# Refining a minibinder against a clostridial FeoA domain protein

The target, a FeoA domain protein from Clostridium: MFANLSMNKLRKSKNMSESKNRLPVHKFGVNLTEIEVGKSAKVRELQGNTILIKMLKSMGIIPDTIIIKKSAILAEGPIVIEKGPMQFAVGYEMARNIIVDPI

The starting design, a minibinder of 94 residues: DLLRQFLFAAYQYVVMGEPGIDPEFNVRHLDLQSPEGRARLLELLRRLLDSDLPRAVRRFIQSVEDDPDAEVPPETVEAFRDFARRAVEILEAQ

This is the structural model for those sequences.
């Protein structure tokens, strides 16, 4: 008896919700690949593994940094960003790990 | 710092295996964004190739990996050298 109610309750509230709506949407913001070329954005969070984060921090890409998406190669190609007077390229996977707030 | 920008790109290609950030991509995007920067990059890379590349690569890798004792294999240094040589070839062809 309880197993049937629990299964129905889980399917309606948990499994459907967790599989579709529990992605890290609560992190607020989009990643760098998702903003338009030419737009400025403020870095909110760096995701990814330790080396990827150290690489970005070594170039001064940390939370609250303002960056500009200068260009992007289609089909998940590299993205060129500008930070102050500095321009450099990041690979698509690295860019997916840069969470930003568009300005 | 133009040198750090170049080594950051080279590291992604050579060490991380990111195929899209090759020498041709890097030269083309530097040219598009800063024509003055092309001449400075060429001069920088020529000097680097002449004397300082192994030390510059080692310092960069130790910095980004936050490991002052990181060792850089000779084949990795040579891969960075090849990356720089290719970039020079492309810059000189223009």
């Amino acid at each position: 008896m309880f197993a049937n109610l629990s299964m129905n309750k889980l399917r309606k509230s948990k499994n459907m919700s967790e599989s579709k709506n529990r992605l890290p949407v609560h992190k607020f913001g989009v990643n760098l690949t998702e903003i338009e070329v030419g737009k400025s954005a403020k870095v909110r969070e760096l995701q990814g593994n330790t080396i990827l984060i150290k690489m970005l921090k070594s170039m001064g890409i940390i939370p609250d940094t303002i960056i500009i998406k200068k260009s992007a190669i289609l089909a998940e190609g590299p993205i060129v960003i500008e930070k102050g007077p500095m321009q450099f390229a990041v690979g698509y996977e690295m860019a997916r790990n840069i969470i930003v707030d568009p300005i | 710092d133009l040198l750090r920008q170049f080594l950051f790109a080279a590291y992604q290609y050579v060490v991380m295996g990111e195929p899209g950030i090759d020498p041709e991509f890097n030269v083309r995007h530097l040219d598009l964004q800063s024509p003055e920067g092309r001449a400075r990059l060429l001069e920088l890379l020529r000097r680097l190739l002449d004397s300082d590349l192994p030390r510059a690569v080692r310092r960069f890798i130790q910095s980004v990996e936050d490991d002052p004792d990181a060792e850089v294999p000779p084949e990795t240094v040579e891969a960075f050298r090849d990356f720089a040589r290719r970039a020079v070839e492309i810059l000189e062809a223009q």

The site was largely hydrophobic. Target helices supplied Ile51, Met55, Met59 and Met94, along with the polar Lys54 and Ser58. A neighboring target strand, running from Met86 to Val90 and leading into Gly91, offered backbone groups for hydrogen bonding, while Ile73, Pro78 and Val80 extended the nonpolar surface.

In the starting binder, helix 1 set Phe8 among the target methionines and Gln12 against the strand. The following loop and helix 2 covered the surface around target Pro78, and helix 4 lay near target Lys54.

All structures and binding outcomes described here were predicted by computation rather than measured. Each round applied replacements to the running best, and they were carried forward only if the variant ranked higher.

## Round 1: F8L and E18I

In silico, the predicted affinity of the F8L/E18I variant declined sharply relative to the starting design. Binder Phe8 had packed against target Met55, Met59, Phe88, Val90 and Met94, and binder Glu18, in the loop, against target Gly91. The variant could not be placed reliably on the target. Leucine may have been too small for that broad patch, although the loop replacement could equally have been responsible.

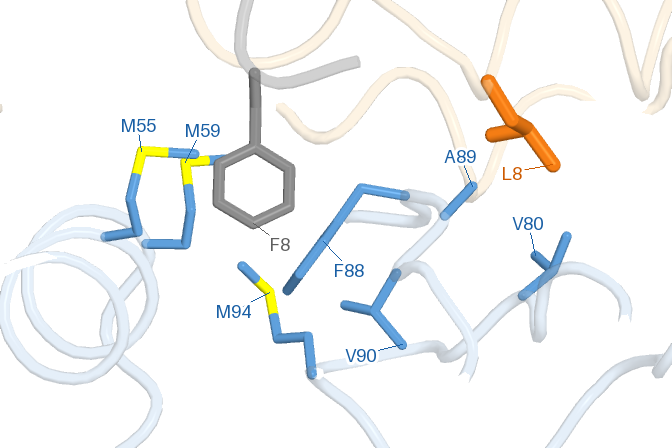
F8L, with the variant laid onto the earlier pose, showing the old side chain in gray, the new in orange, and target residues including Met55, Met59 and Phe88 in blue. Here and below, any dashes link polar atoms that lie close in one sampled model; a bond that most other predictions lack is treated as absent in the text.

## Round 2: R4E and F25L

For R4E with F25L, the computed call was worse binding. In helix 2, binder Phe25 had covered target Ile73, Pro78, Val80 and Ala89. Leucine retained only Ile73 and Pro78, while binder His29 also reached Ile73. The charge reversal at binder position 4 lay at the fringe, grazing target Met59. Either the lost packing or the altered charge might have mattered.

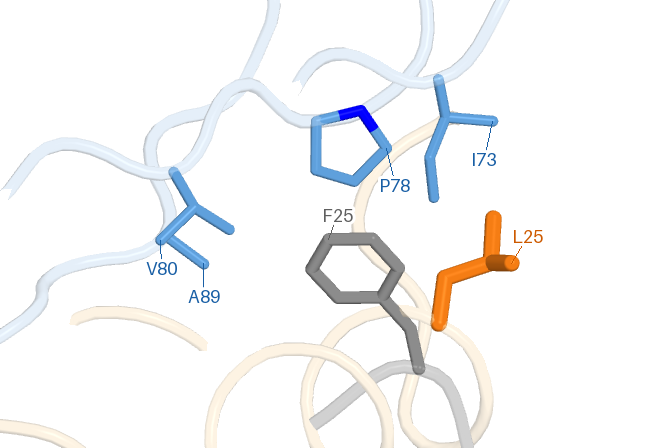
F25L beside target Ile73, Pro78, Val80 and Ala89.

## Round 3: Q12F, F25Y and D66A

The model predicted greatly impaired binding for Q12F, F25Y and D66A together. Binder Gln12 had hydrogen-bonded to the backbone of target Ala89 and Gly91, which a phenylalanine side chain cannot do. Binder Tyr25 added a hydroxyl near nonpolar surface, and Ala66 shortened a loop residue that had rested on target Lys54. No dependable binding geometry emerged to distinguish these effects.

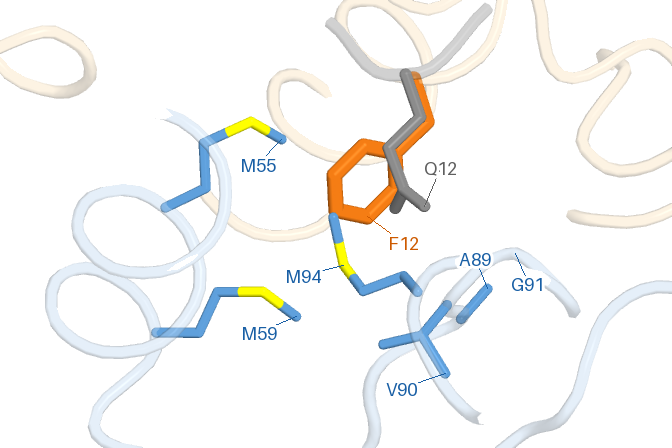
Q12F near target Met55, Ala89 and Gly91.

## Round 4: I21M and H29Y

The modelled affinity of the I21M/H29Y variant improved over the running best. Binder His29, in helix 2, had packed only against target Val80. Tyrosine extended to target Gln87, Phe88 and Ala89 and hydrogen-bonded to the Gln87 backbone. In the binder loop, Met21 kept target Pro78, Ala89 and Gly91 but gave up Val90. The wider reach along the strand plausibly helped, though neither replacement was tested alone. Both were carried forward.

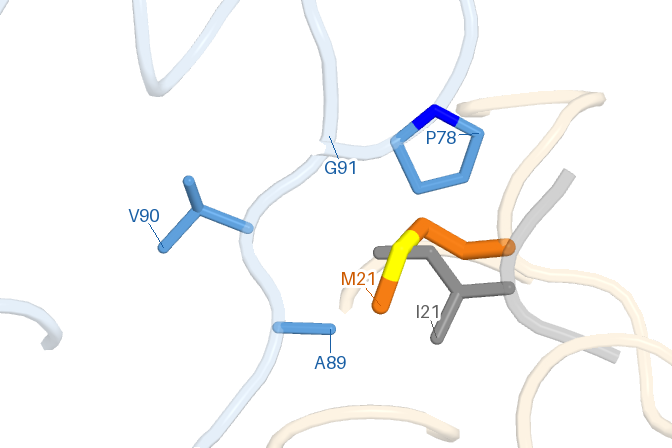
I21M against target Pro78, Ala89, Val90 and Gly91.

## Round 5: G20S and Y29F

G20S with Y29F drew a call of weaker predicted binding. Lacking the hydroxyl, binder Phe29 lost both the hydrogen bond and the packing with target Gln87. New hydrogen bonds ran from binder Ser20 to the target Tyr92 backbone, binder Arg4 to the target Ser58 backbone, and binder Gln33 to target Gln87, yet they did not compensate. The cost may have come from the missing hydroxyl or from losing a flexible loop glycine.

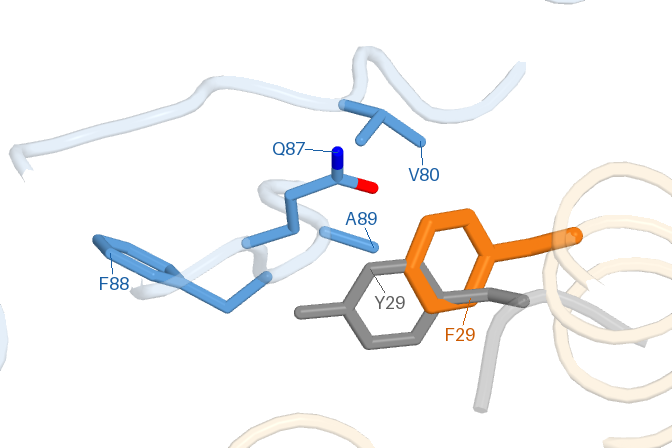
Y29F beside target Val80, Gln87, Phe88 and Ala89.

## Round 6: Y11P, Y29F and D66E

Model output for Y11P, Y29F and D66E pointed to severely impaired binding. The binder's placement became uncertain. Its Tyr11 had packed against target Ile51 and Met55, and proline, which lacks a backbone amide hydrogen, probably disturbed helix 1 as well as removing that ring. The lost hydroxyl at binder position 29 and the longer acid near target Lys54 may also have contributed.

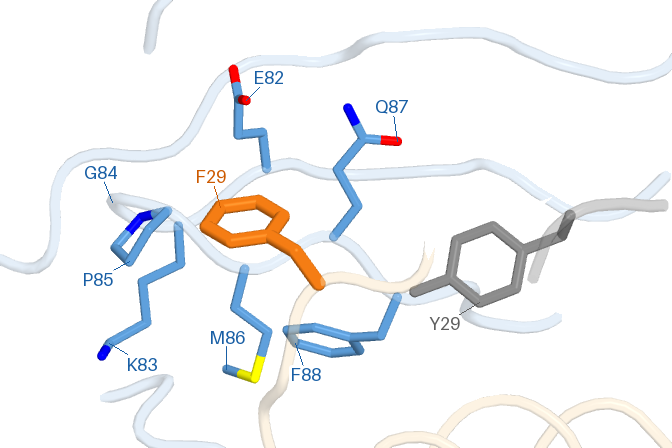
Y29F, with the variant laid onto the earlier pose, near target Met86, Gln87 and Phe88.

## Round 7: F8Y and M16L

In silico, the predicted affinity of the F8Y/M16L variant was on par with the running best. Binder Tyr8 gained a hydrogen bond to the target Ser58 backbone but no longer packed against target Phe88, Val90 or Met94. Farther along helix 1, binder Leu16 only brushed target Met55 and Met94, where methionine had packed. Binder Glu18 also gained bonds to the target backbone, while binder Gln5 lost its own. Gains and losses apparently cancelled, and neither replacement was kept.

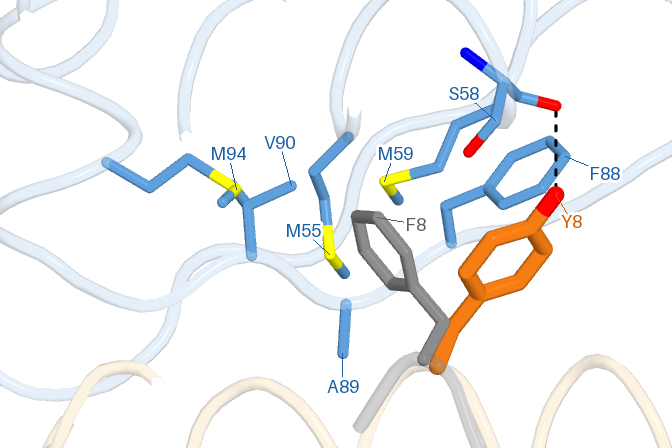
F8Y among target Met55, Ser58, Met59 and Phe88.

## Round 8: Y11F, F25A and Y29F

For Y11F, F25A and Y29F, the computed call was better binding. Binder Phe11 held target Ile51 and Met55 as tyrosine had, without a hydroxyl beside these nonpolar groups. Helix 2 lost contact, with binder Ala25 retaining only target Pro78, and binder Phe29 only target Val80. Elsewhere, binder Met16 reached target Leu52 and binder Met21 reached target Val90.

A slimmer helix 2 may have let the rest settle closer, but the contacts did not fully explain the gain. All three replacements were carried forward, including Y29F, which had earlier appeared only in losing combinations.

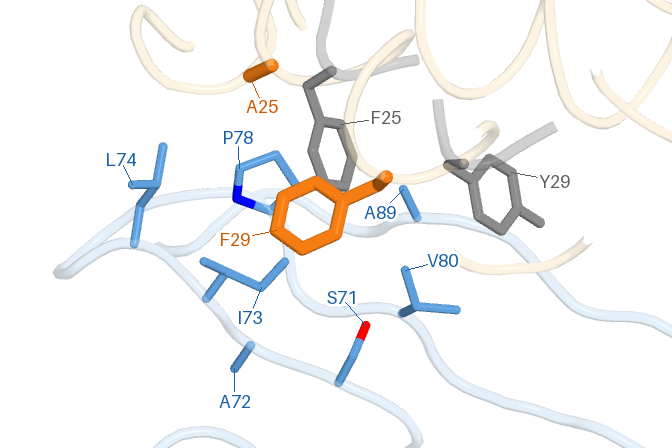
Y29F and F25A near target Ile73, Pro78 and Val80.

## Round 9: F11Y, F60L and E65V

The model predicted greatly impaired binding for F11Y, F60L and E65V. Binder Tyr11 kept target Met55 but lost Ile51. In helix 4, binder Leu60 fell away from target Met55, and binder Val65 could not preserve glutamate's salt bridge to target Lys54. Binder Phe8 also lost target Val90 and Met94, suggesting a general loosening around the methionine patch.

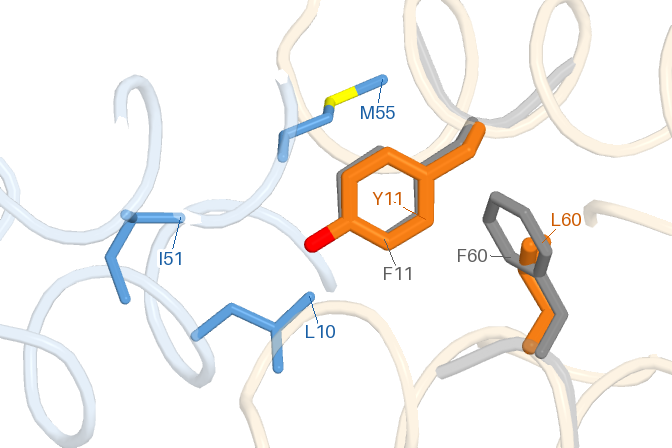
F11Y and F60L, with the old binder laid onto the new pose, near target Leu10, Ile51 and Met55.

## Round 10: E18N and M21A

The computed affinity of the E18N/M21A variant fell far below the running best. Both replacements shortened binder loop side chains: Glu18 had lain against target Gly91 and Glu93, while Met21 had spanned target Pro78, Ala89, Val90 and Gly91. No reliable complex was obtained, perhaps because the trimmed loop could no longer cover this surface.

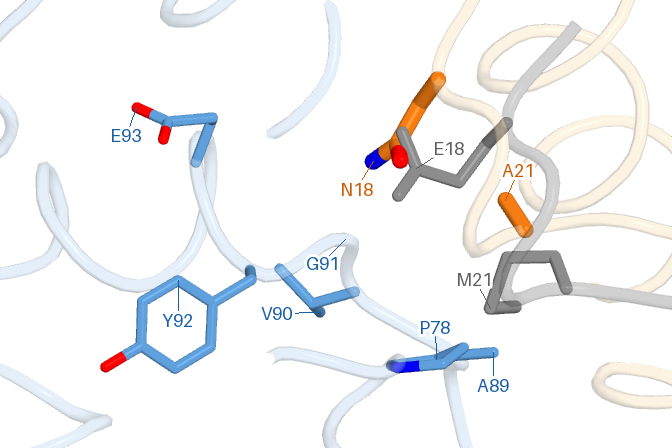
M21A and E18N beside target Pro78, Ala89, Gly91 and Glu93.

## Round 11: F8Y and E65L

F8Y with E65L drew a call of stronger predicted binding. The binder shifted, and its Tyr8 hydrogen-bonded to both the backbone and side chain of target Ser58 while packing against target Met55, Met59 and Phe88. Binder Leu65 exchanged the salt bridge with target Lys54 for a hydrogen bond made through its own backbone.

Tyrosine seemed suited to a nonpolar patch with a polar rim. Since F8Y with M16L had only tied, either M16L had masked a benefit or E65L supplied one here. F8Y and E65L entered the running best.

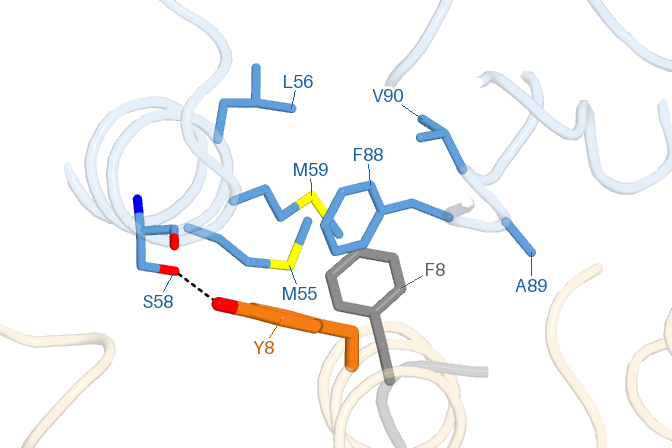
F8Y beside target Met55, Ser58, Met59 and Phe88.

## Round 12: E18Y and F29P

Model output for E18Y with F29P indicated severely impaired binding. Binder Glu18 had been hydrogen-bonding to the backbone of target Tyr92 and Glu93, and binder Phe29 had by now spread across target Ile73, Leu74, Pro78 and Val80. The variant had no well-defined placement. Tyrosine probably could not mimic the carboxylate, and proline likely distorted helix 2.

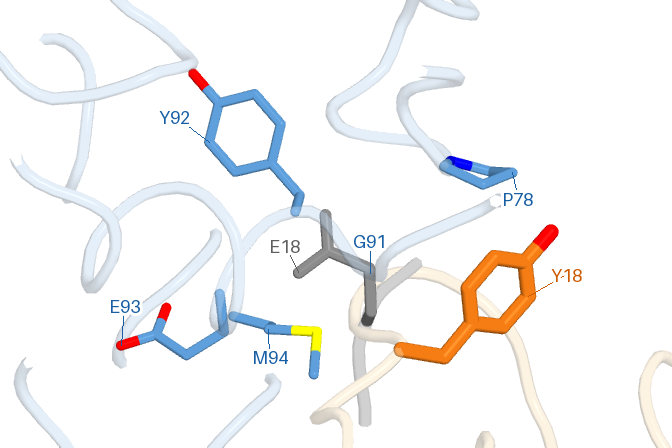
E18Y near target Gly91, Tyr92 and Glu93.

## Round 13: F11R and M16R

In silico, the predicted affinity of the F11R/M16R variant declined steeply from the running best. Binder Phe11 and Met16 had together covered target Ile51, Leu52, Met55 and Met94. No trustworthy arrangement remained, consistent with the cost of stripping water from charged arginines to set them against a hydrophobic surface.

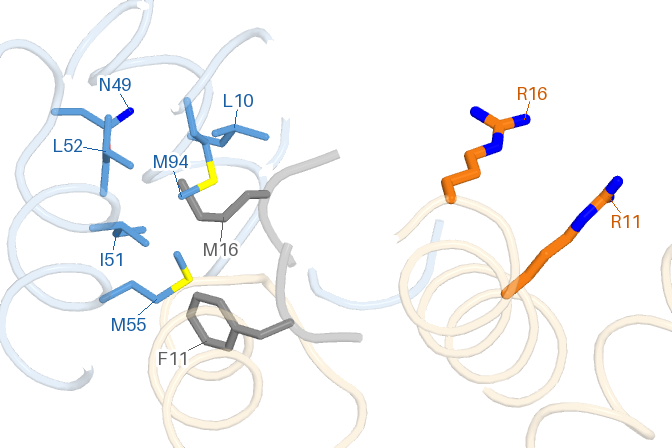
M16R and F11R, with the variant laid onto the earlier pose, near target Ile51, Leu52, Met55 and Met94.

## Round 14: E18Q and P73L

For E18Q with P73L, the computed call was worse binding. Although similar in size to glutamate, binder Gln18 lost the hydrogen bonds to the backbone of target Tyr92 and Glu93. These residues began a helix, where free amide groups generally favor a negative charge. Binder position 73 scarcely met the target before or after, so the missing carboxylate seemed the likelier cause, though removing a loop proline could also have mattered.

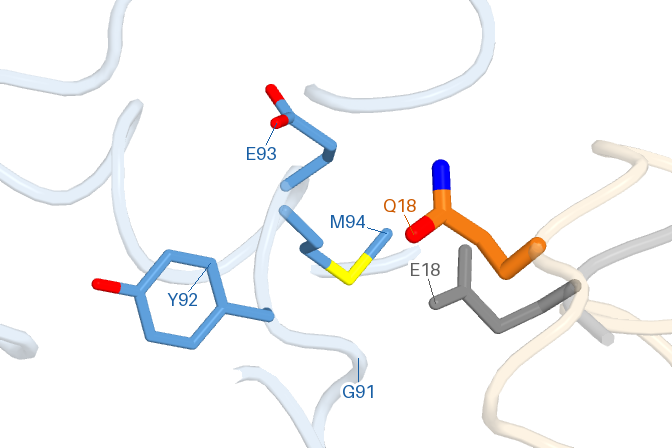
E18Q beside target Gly91, Tyr92, Glu93 and Met94.

## Round 15: Q12D, E18P and E75R

The model predicted greatly impaired binding for Q12D, E18P and E75R. Binder Asp12 was shorter than glutamine and lacked its hydrogen-bond donor, while binder Pro18 had no carboxylate. Together they probably released the target backbone between Ala89 and Glu93, but the complex was too uncertain to confirm this. Binder Glu75, in helix 5, had made no lasting target contact.

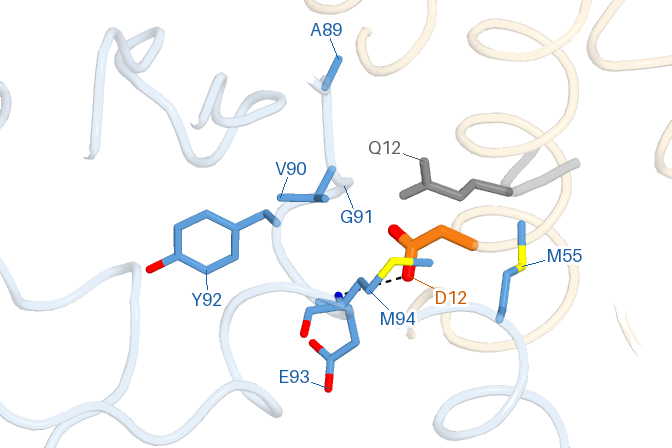
Q12D near target Met55, Ala89, Val90 and Gly91.

## Round 16: R4M, Q12E and L65A

The modelled affinity of the R4M/Q12E/L65A variant dropped far below the running best. Binder Glu12 kept the hydrogen bond to the target Gly91 backbone but lost that to Ala89, as might be expected of a group that accepts hydrogen bonds but cannot donate them. The binder also shifted, its Ala65 leaving target Lys54 for target Phe2 and its Met4 making no consistent contact. The decline could not be assigned to Q12E alone.

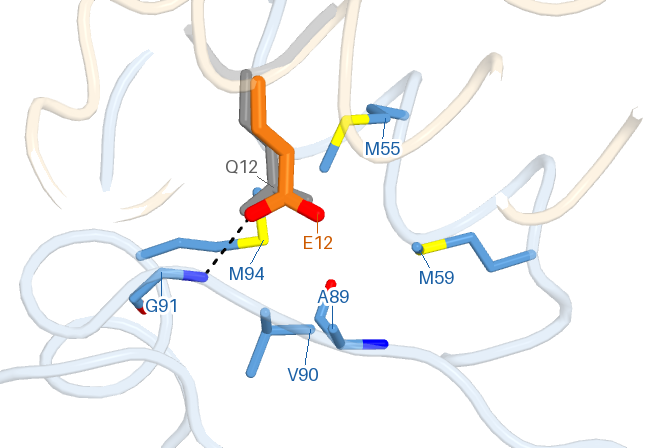
Q12E among target Met55, Ala89, Gly91 and Met94.

## Round 17: M16L and E18K

M16L with E18K drew a call of weaker predicted binding. Binder Leu16 retained target Ile51 and Leu52 but lost Met55 and Met94. Binder Lys18 formed a salt bridge with target Glu93 in place of glutamate's bonds to the backbone. The new charge pair apparently did not repay the combined losses.

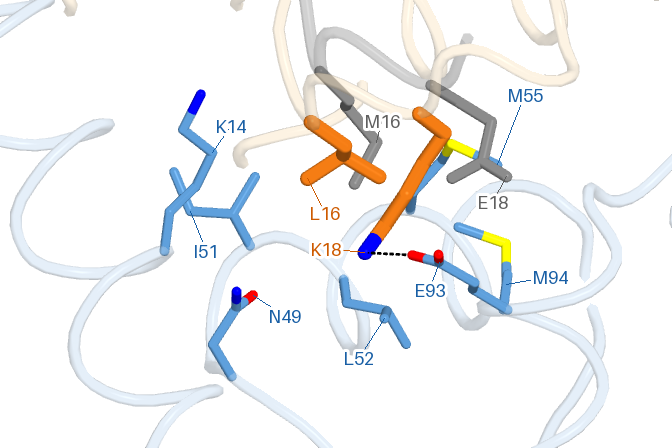
M16L and E18K near target Ile51, Leu52, Met55 and Glu93.

## Round 18: Q5L, V64Q and A79N

Model output for Q5L, V64Q and A79N pointed to severely impaired binding. Binder Leu5 packed against target Phe88 but forfeited glutamine's hydrogen bond to the target Gln87 backbone. Binder Gln64 traded valine's packing on target Met55 for a hydrogen bond to target Ser58, while binder position 79 stayed outside the interface. The binder moved, its Tyr8 losing target Phe88 and its Leu32 losing target Ile73, which suggested a poorer overall fit.

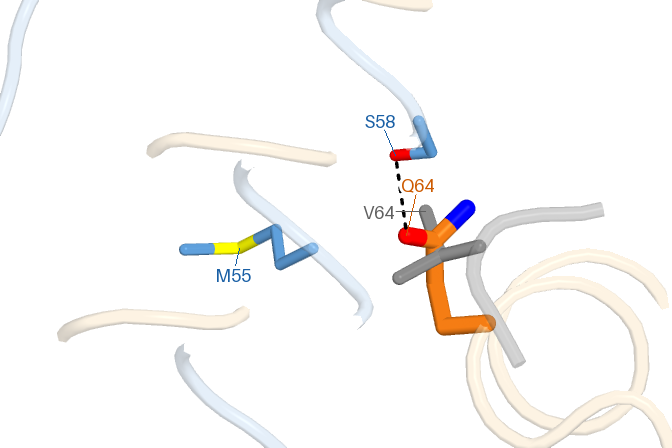
V64Q beside target Met55 and Ser58.

## The final design

The overall best was the round 11 variant, which differed from the start by F8Y, Y11F, I21M, F25A, H29F and E65L. Its predicted binding was far better than that of the starting design, and its interface was modelled with confidence.

Its sequence: DLLRQFLYAAFQYVVMGEPGMDPEANVRFLDLQSPEGRARLLELLRRLLDSDLPRAVRRFIQSVLDDPDAEVPPETVEAFRDFARRAVEILEAQ

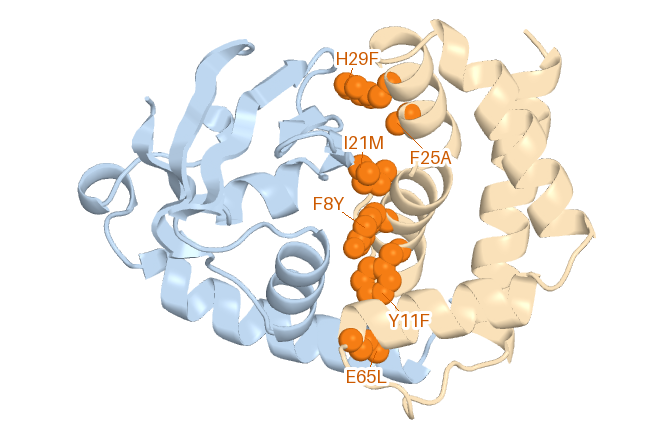
The final complex, with the target in pale blue, the binder in pale orange and side chains that differ from the start as orange spheres.

## What this target wants from a binder

The predictions favored nonpolar cover around target Met55. This came from an aromatic ring at binder position 8, with tyrosine also reaching target Ser58, supported by binder Phe11, the long, flexible Met16, and Val64. Around target Pro78, they favored binder Met21 and Phe29 in combination with a small Ala25.

They also favored polar side chains matched to the target backbone: binder Gln5 for target Gln87, binder Gln12 as donor and acceptor for target Ala89 and Gly91, and binder Glu18 for target Tyr92 and Glu93. Every variant that replaced Gln12 or Glu18 ranked lower.

Because replacements always came in groups, these preferences remained inferences. The predictions disfavored combinations that put proline in the interface helices, set charges against the hydrophobic patch, trimmed the contacting loop, or gave up these bonds to the target backbone.